The target is an SRPBCC domain-containing protein from Myxococcia: MSYQLAMQDPPRATTRSAMFRLETEIQVDIRAKPERIWQLLTDASDFPRWNSTVTSIEGSIALGGKLELRVPISERTFTPKVSDLKVNERMVWSDGAAPFFRGVRTFELEPRGEQTLFRMREVMTGVLLPMIRGSLPDFAPVFEQYARDLKQEAEGAG

The starting design is a 63-residue minibinder: ELSKFNAAERKQNKKDARIAIKGLEGGLGDVYGWTPEQVTANIARLKDMIAEFDQIDAEDAAQ

The two are predicted to dock like this:
């Protein structure tokens, strides 16, 4: 067992910015099967126990489900809808309305032998984005913490 | 910056900007906590964006 792998770089988010599009993405390899990770990602009431970037999620994380999401970095309640879902593989949460401002969050799990690659991406779009951008927090550290929390729970709880 | 958009994208962005202007005139700024002065400024920025796309369209047509 490589001690060096346990001490490797923490997951790092990438940000891609354009005038009407802002993308934040995180990837992390997790030593757990997709089914274990999926269970964590779809148990809305359990989210606050393991995920420090989520205050609460109300609703059902299932295709067509409407969620009420509260997070520590904002006083707003976000109301995304689960607009796509394939068990153990991917899901999509969508919020907002074109053309003003719309957010789309994509979750993907890719099996890699004894590990699973977790990928999460948030894409914000709309013509109001340039006027809002200066008041938005930096989502990169939030996504990095999300990935660390998910990895720790999926690998440690067993 | 705006010159990186192709003609179809410029057309769509102008349409979207016009819809956003109408939304802001009707109170959409409250969603973002904008003062009346900020709403006025942001409407002006959207109008300037449309005008700049119009200028780019005219330059492309002259090529």
């Amino acid at each position: 067992m490589s001690y060096q792998l346990a001490m490797q770089d923490p997951p790092r988010a990438t940000t891609r910015s354009a005038m009407f599009r802002l993308e934040t993405e995180i990837q992390v390899d997790i030593r757990a099967k997709p089914e274990r990770i999926w269970q964590l990602l779809t148990d809305a009431s359990d989210f606050p126990r393991w995920n420090s970037t989520v205050t609460s999620i109300e609703g059902s994380i299932a295709l067509g489900g409407k969620l009420e999401l509260r997070v520590p970095i904002s006083e707003r309640t976000f109301t995304p809808k689960v607009s796509d879902l394939k068990v153990n593989e991917r899901m999509v949460w969508s919020d907002g309305a074109a053309p003003f401002f719309r957010g789309v969050r994509t979750f993907e799990l890719e099996p890699r032998g004894e590990q699973t690659l977790f990928r999460m991406r948030e894409v914000m779009t709309g013509v109001l984005l340039p006027m809002i951008r200066g008041s938005l927090p930096d989502f990169a550290p939030v996504f990095e913490q999300y990935a660390r929390d998910l990895k720790q729970e999926a690998e440690g709880a067993g | 910056e705006l010159s990186k958009f192709n003609a179809a994208e410029r057309k769509q962005n102008k349409k979207d900007a016009r819809i956003a202007i109408k939304g802001l005139e009707g109170g959409l700024g409250d969603v973002y906590g904008w003062t009346p002065e900020q709403v006025t400024a942001n409407i002006a920025r959207l109008k300037d964006m449309i005008a700049e796309f119009d200028q780019i369209d005219a330059e492309d047509a002259a090529q």

All structures and effects described here come from computation, and none has been confirmed by experiment.

The binder sits on a largely hydrophobic surface. Its N-terminal L2 and F5 rest on the target's M19, while F5, N13 and M49 meet the target's F20. From helix 1, D16, I19 and A20 cover the target's P99, F100, V127 and L128. In helix 2, L28 meets the target's F100, and Y32 its L128 and I132. The loop residue W34 joins N42, R45 and L46 of helix 3 around the target's M131. Substitutions are always in the binder, and each mutant is compared with the template, the best design so far.

Q: What do E1D at the N-terminus and N42Q in helix 3 do?

A: Predicted affinity decreases sharply. Position 1 only grazes the target's M19 either way. The longer Q42 reaches the target's L128 as well as M131, and Y32 gains the target's F101, but I19 loses its F100. The extra length may shift helix 1's seating.

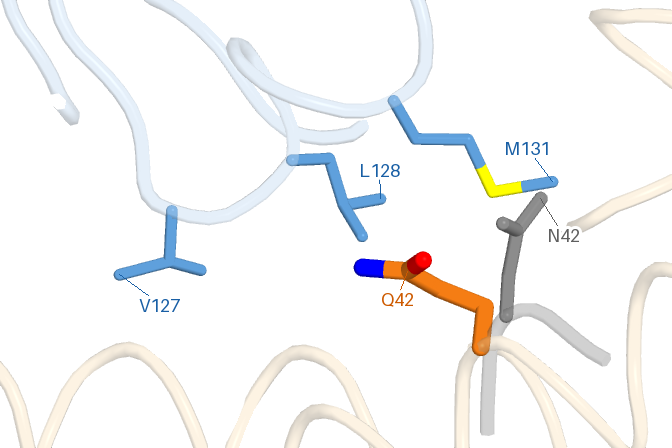
N42Q beside the target's V127, L128 and M131, with the old side chain gray, the new one orange and target residues blue. In every panel, a dashed line is a polar contact in that particular model; some don't hold up in repeat predictions, and the text doesn't count them.

Q: How does the design respond to D16N in helix 1 with R45K in helix 3?

A: The pair is expected to reduce affinity. N16 still meets the target's P99 and V127, and K45 its M131, while F5 loses the target's M19. Removing a negative charge could matter, but the contacts offer no clear explanation.

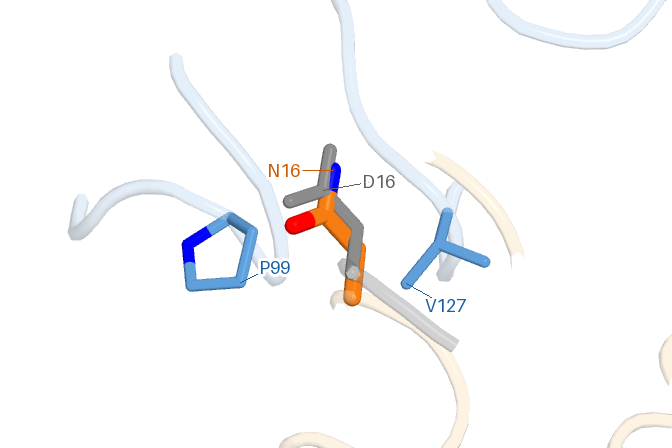
D16N with the target's P99 and V127.

Q: What follows from L2S near the N-terminus and L46E in helix 3?

A: This mutant is predicted to be strongly deleterious, and its placement is uncertain. The leucines covered the target's M19, L128 and M131. Serine offers little nonpolar surface, and burying glutamate's charge against such residues is probably costly.

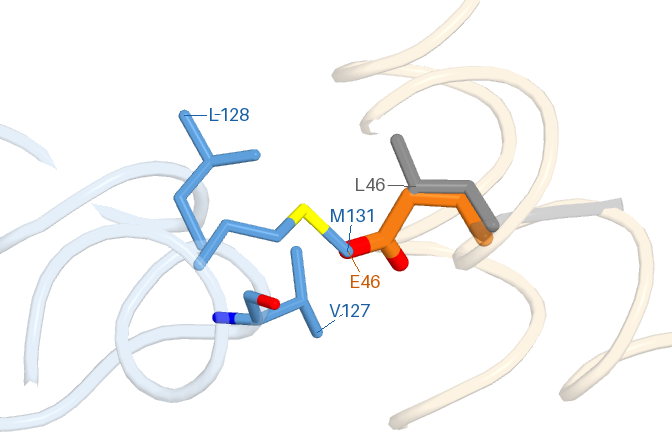
L46E, overlaid on the earlier pose, with the target's V127, L128 and M131.

Q: What happens with L2A and F5L, both in the N-terminal loop?

A: Predicted affinity decreases. Neither smaller residue holds the original contacts with the target's M19 and F20. The binder's F53 now meets F20, apparently without making up the loss. Hydrophobicity alone seems insufficient without reach.

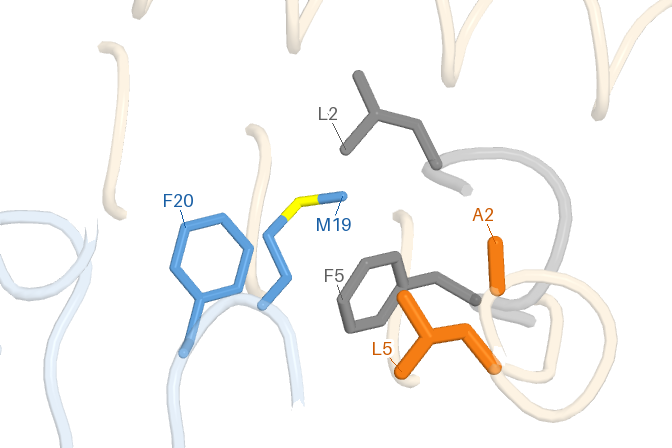
F5L and L2A with the target's M19 and F20.

Q: And F5N combined with D16M?

A: A large loss of affinity is predicted, with no reliable binding arrangement. Asparagine removes the ring that lay on the target's M19 and F20, and methionine replaces a short, charged group beside its P99 and V127. Either could be responsible.

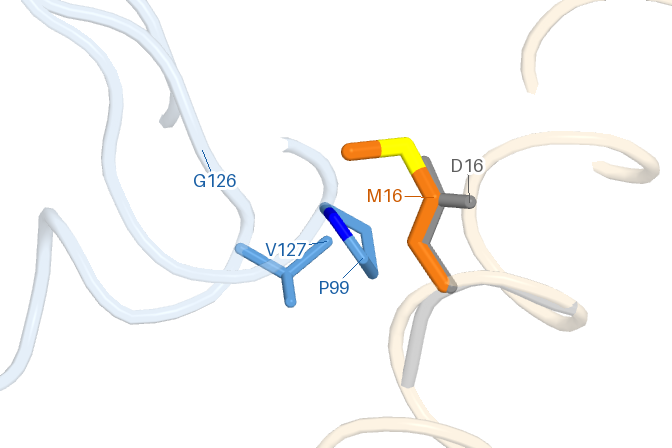
D16M, overlaid on the earlier pose, with the target's P99, G126 and V127.

Q: What is the effect of V31K in helix 2 and T40V in helix 3?

A: They are expected to enhance affinity, and the mutant becomes the template. Neither position touches the target consistently, before or after, so contacts do not explain the gain. An effect on the binder's own fold is possible, as lysine generally suits a helix better than valine.

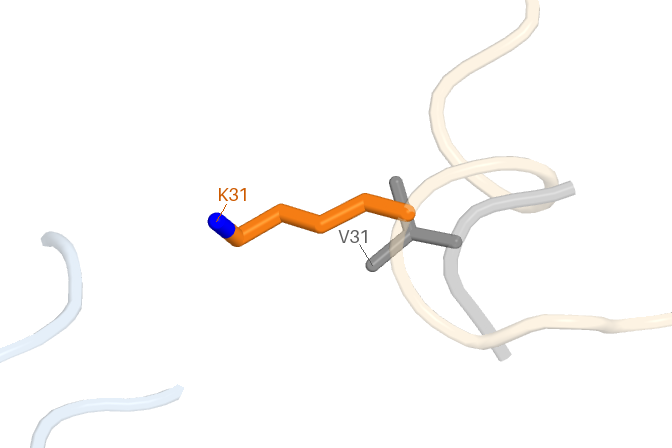
V31K, with no target residue near enough to be drawn.

Q: How does E1Q fare alongside Y32R in helix 2?

A: Predicted affinity falls steeply. In this template, E1 rests on the target's M19 and Y32 spans its F101, L128 and I132. Q1 only brushes M19, R32 holds no lasting contact, and D16 loses the target's P99. A flexible, charged arginine is probably a poor replacement for a ring on this nonpolar patch.

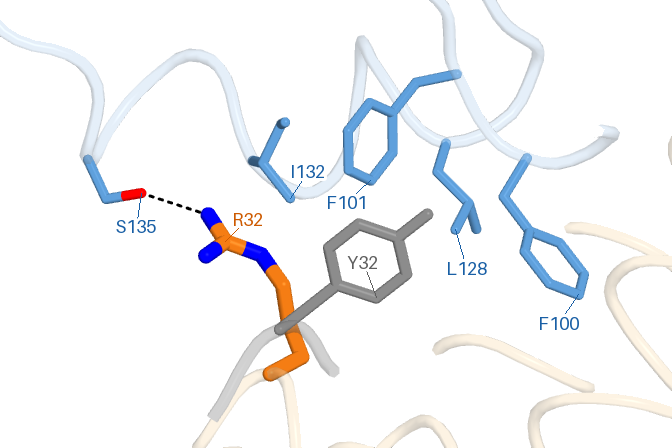
Y32R with the target's F100, F101, L128, I132 and S135.

Q: What if E1Q is paired with D16E?

A: The combination is predicted to be deleterious. Q1 again has little contact with the target's M19. E16 keeps the target's V127 but loses P99, while L46 gains V127. With the charge at 16 preserved, aspartate's shorter length may matter, though E1Q could also account for the decline.

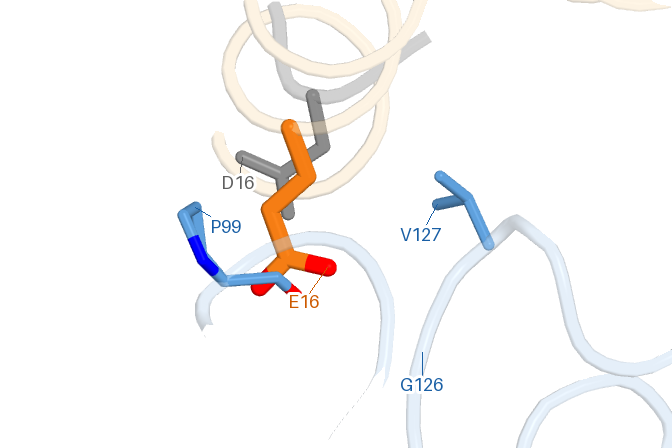
D16E with the target's P99, G126 and V127.

Q: What comes of L2R and F5Y in the N-terminal loop?

A: These substitutions are expected to reduce affinity. R2 still lies against the target's M19, presumably through its aliphatic stem. Y5 keeps the target's F20 but loses M19, suggesting that the added hydroxyl changes how the ring sits.

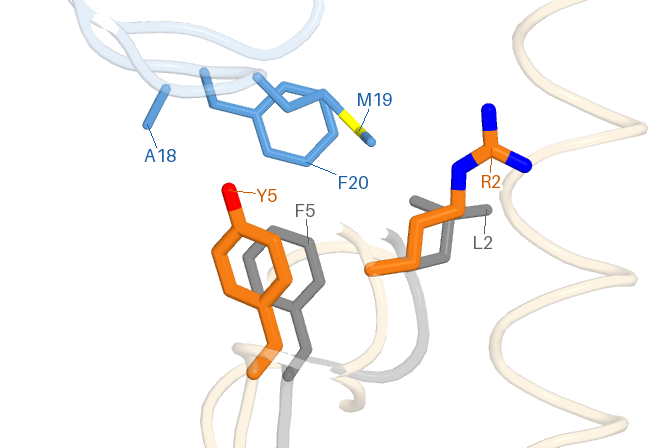
F5Y and L2R with the target's A18, M19 and F20.

Q: How do N42M and L46V, a turn apart in helix 3, affect the design?

A: Predicted affinity decreases greatly. Both original residues sat against the target's M131, which their replacements only skim. D16, I19 and Y32 also lose the target's V127, F100 and L128, respectively. A longer chain at 42 and a shorter, branched one at 46 seem to unsettle the wider interface.

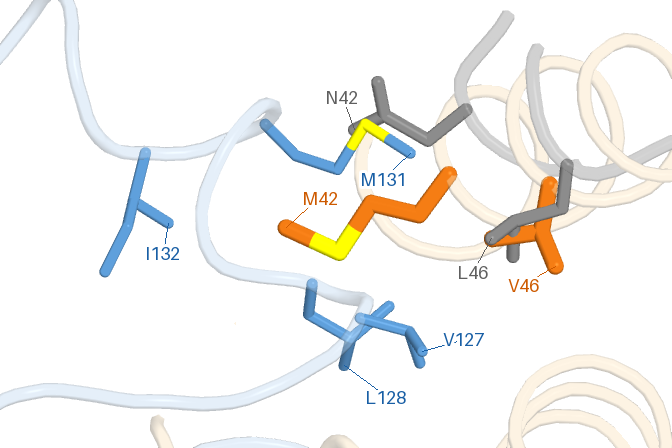
L46V and N42M with the target's V127, L128, M131 and I132.

Q: What about A20I in helix 1 with N42D?

A: The pair is predicted to be highly deleterious, and no dependable complex emerges. Isoleucine may crowd the spot where alanine meets the target's F100, while aspartate brings a charge next to the target's nonpolar M131.

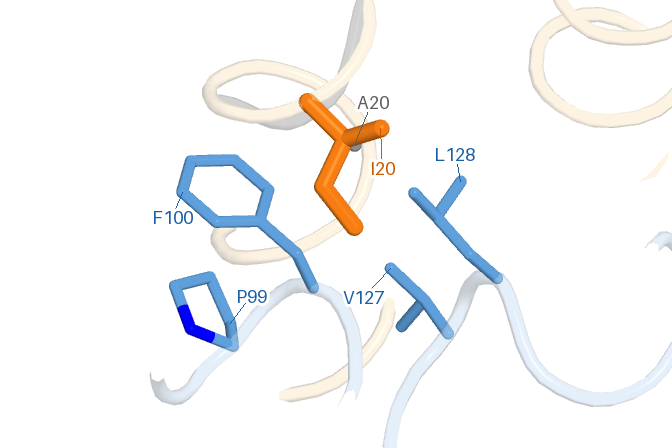
A20I, overlaid on the earlier pose, with the target's P99, F100, V127 and L128.

Q: What do R45Q and F53L, both in helix 3, change?

A: Together they are predicted to be about neutral, and the template stays. Q45 meets the target's M131 as arginine did, position 53 remains free of consistent contact, and L46 gains the target's L128. A positive charge at 45 therefore appears dispensable.

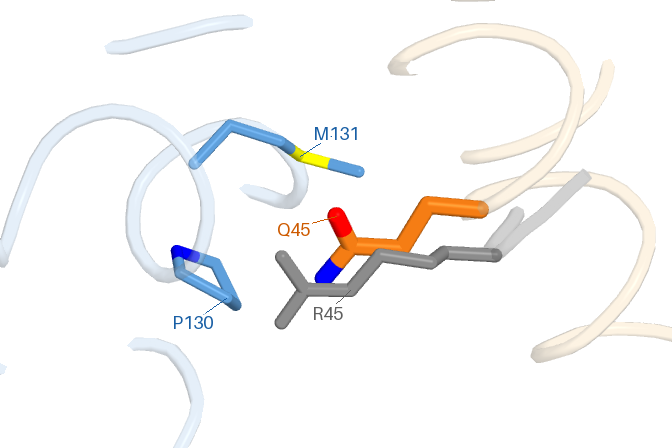
R45Q with the target's P130 and M131.

Q: What results from E1M together with M49A in helix 3?

A: Affinity is expected to drop substantially, and the binder's position becomes uncertain. E1 lay on the target's M19 and M49 on its F20. Alanine probably cannot reach that ring, although E1M may contribute too.

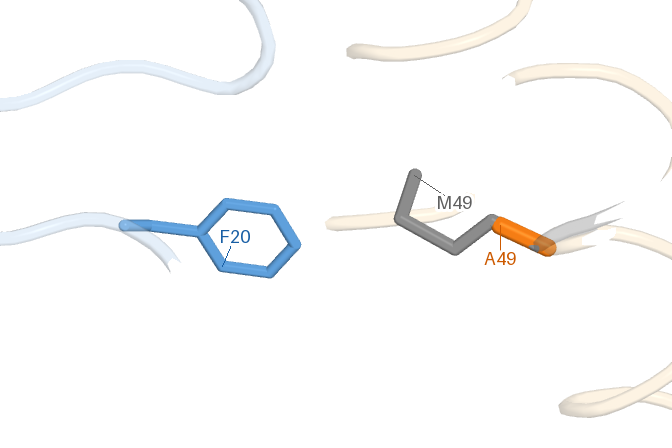
M49A, overlaid on the earlier pose, with the target's F20.

Q: How does A20E with R45N compare?

A: Predicted affinity is far lower, with no trustworthy pose. Glutamate adds bulk and charge where alanine met the target's F100. Asparagine may be too short to lie along the target's M131 as arginine, lysine and glutamine do.

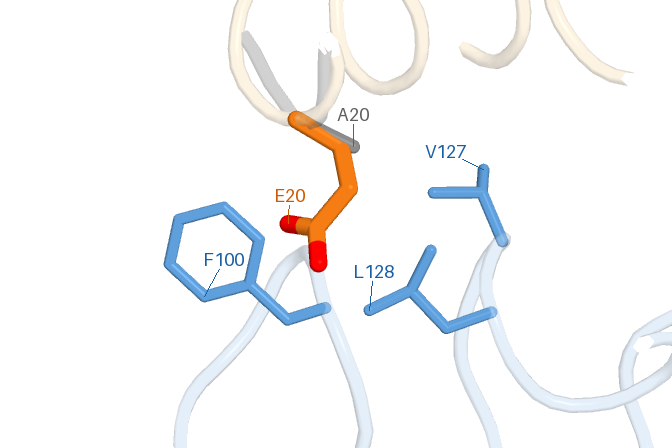
A20E, overlaid on the earlier pose, with the target's F100, V127 and L128.

Q: What happens when L24F in helix 1 accompanies N42R?

A: The mutant is expected to reduce affinity severely, and it cannot be placed with confidence. L24 only grazed the target's L128, and N42 met its M131. Both replacements are larger, so crowding is plausible.

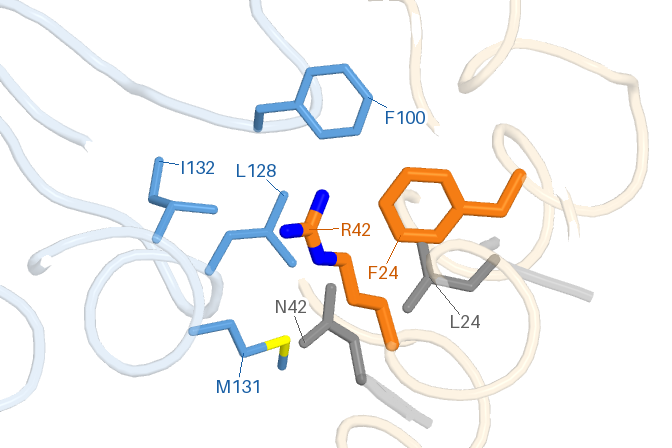
L24F and N42R with the target's F100, L128, M131 and I132.

Q: And Y32V with R45N?

A: These are predicted to be strongly deleterious, again leaving the pose unresolved. Valine is hydrophobic but probably too small to span the target's F101, L128 and I132. The shorter side chain beside the target's M131 may add to the loss.

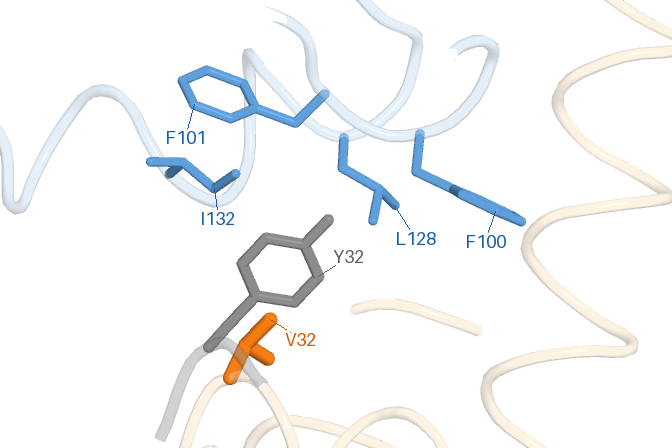
Y32V, overlaid on the earlier pose, with the target's F100, F101, L128 and I132.

Q: What does F5Y do when combined with D54Y in helix 3?

A: Predicted affinity decreases. Y5 once more keeps the target's F20 and loses M19, while position 54 has no stable target contact in either form. The repeated pattern points toward F5Y, though it is never tested alone.

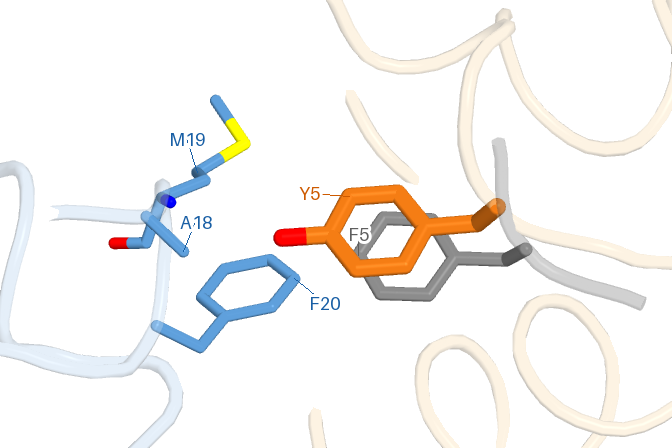
F5Y with the target's A18, M19 and F20.

Q: What is the effect of G23A and G26K in helix 1?

A: The pair is predicted to be beneficial, and this mutant becomes the template. A23 meets the target's F100, which glycine did not, and L46 gains the target's L128. Position 26 still has no regular target contact. The new methyl contact and a steadier helix with fewer glycines could both help.

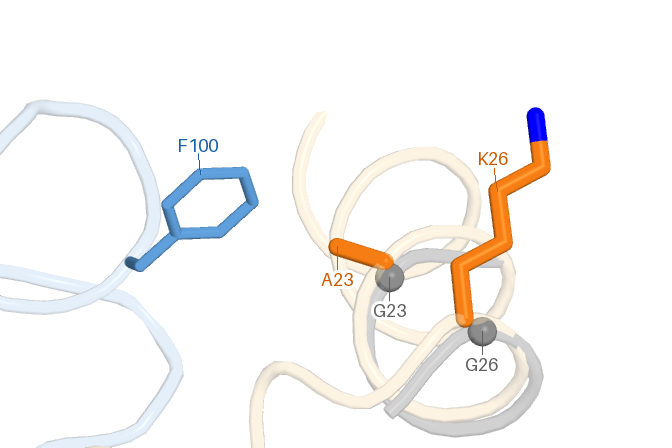
G23A and G26K with the target's F100.

The best design overall carries G23A, G26K, V31K and T40V: ELSKFNAAERKQNKKDARIAIKALEKGLGDKYGWTPEQVVANIARLKDMIAEFDQIDAEDAAQ

Its predicted affinity is far above that of the starting design, and its interface is modelled with confidence, including a backbone hydrogen bond between Y32 and the target's R76.

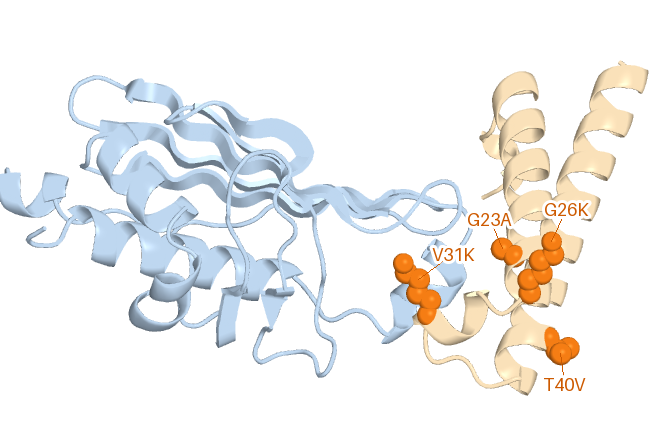
The final complex, with the target pale blue, the binder pale orange and side chains that differ from the start as orange spheres.

Because substitutions come in pairs, preferences at single positions are inferences. The predictions favor closely fitted, mostly nonpolar coverage of the target. Its M19 and F20 suit leucine at binder position 2, phenylalanine at 5 and a long hydrophobic chain at 49, supported by N13. Its P99, F100 and V127 suit aspartate at 16, small alanines at 20 and 23, and the aliphatic I19 and L28. Its F101, L128 and I132 suit an aromatic ring at 32. Around its M131, the predictions favor W34, a compact, neutral asparagine at 42, leucine at 46, and a chain as long as glutamine or arginine at 45. Away from the interface, K26, K31 and V40 belong to the favored pairs. They argue against shrinking the hydrophobic contacts, adding a hydroxyl at 5, enlarging 20 or 42, and placing charge at 20, 32, 42 or 46.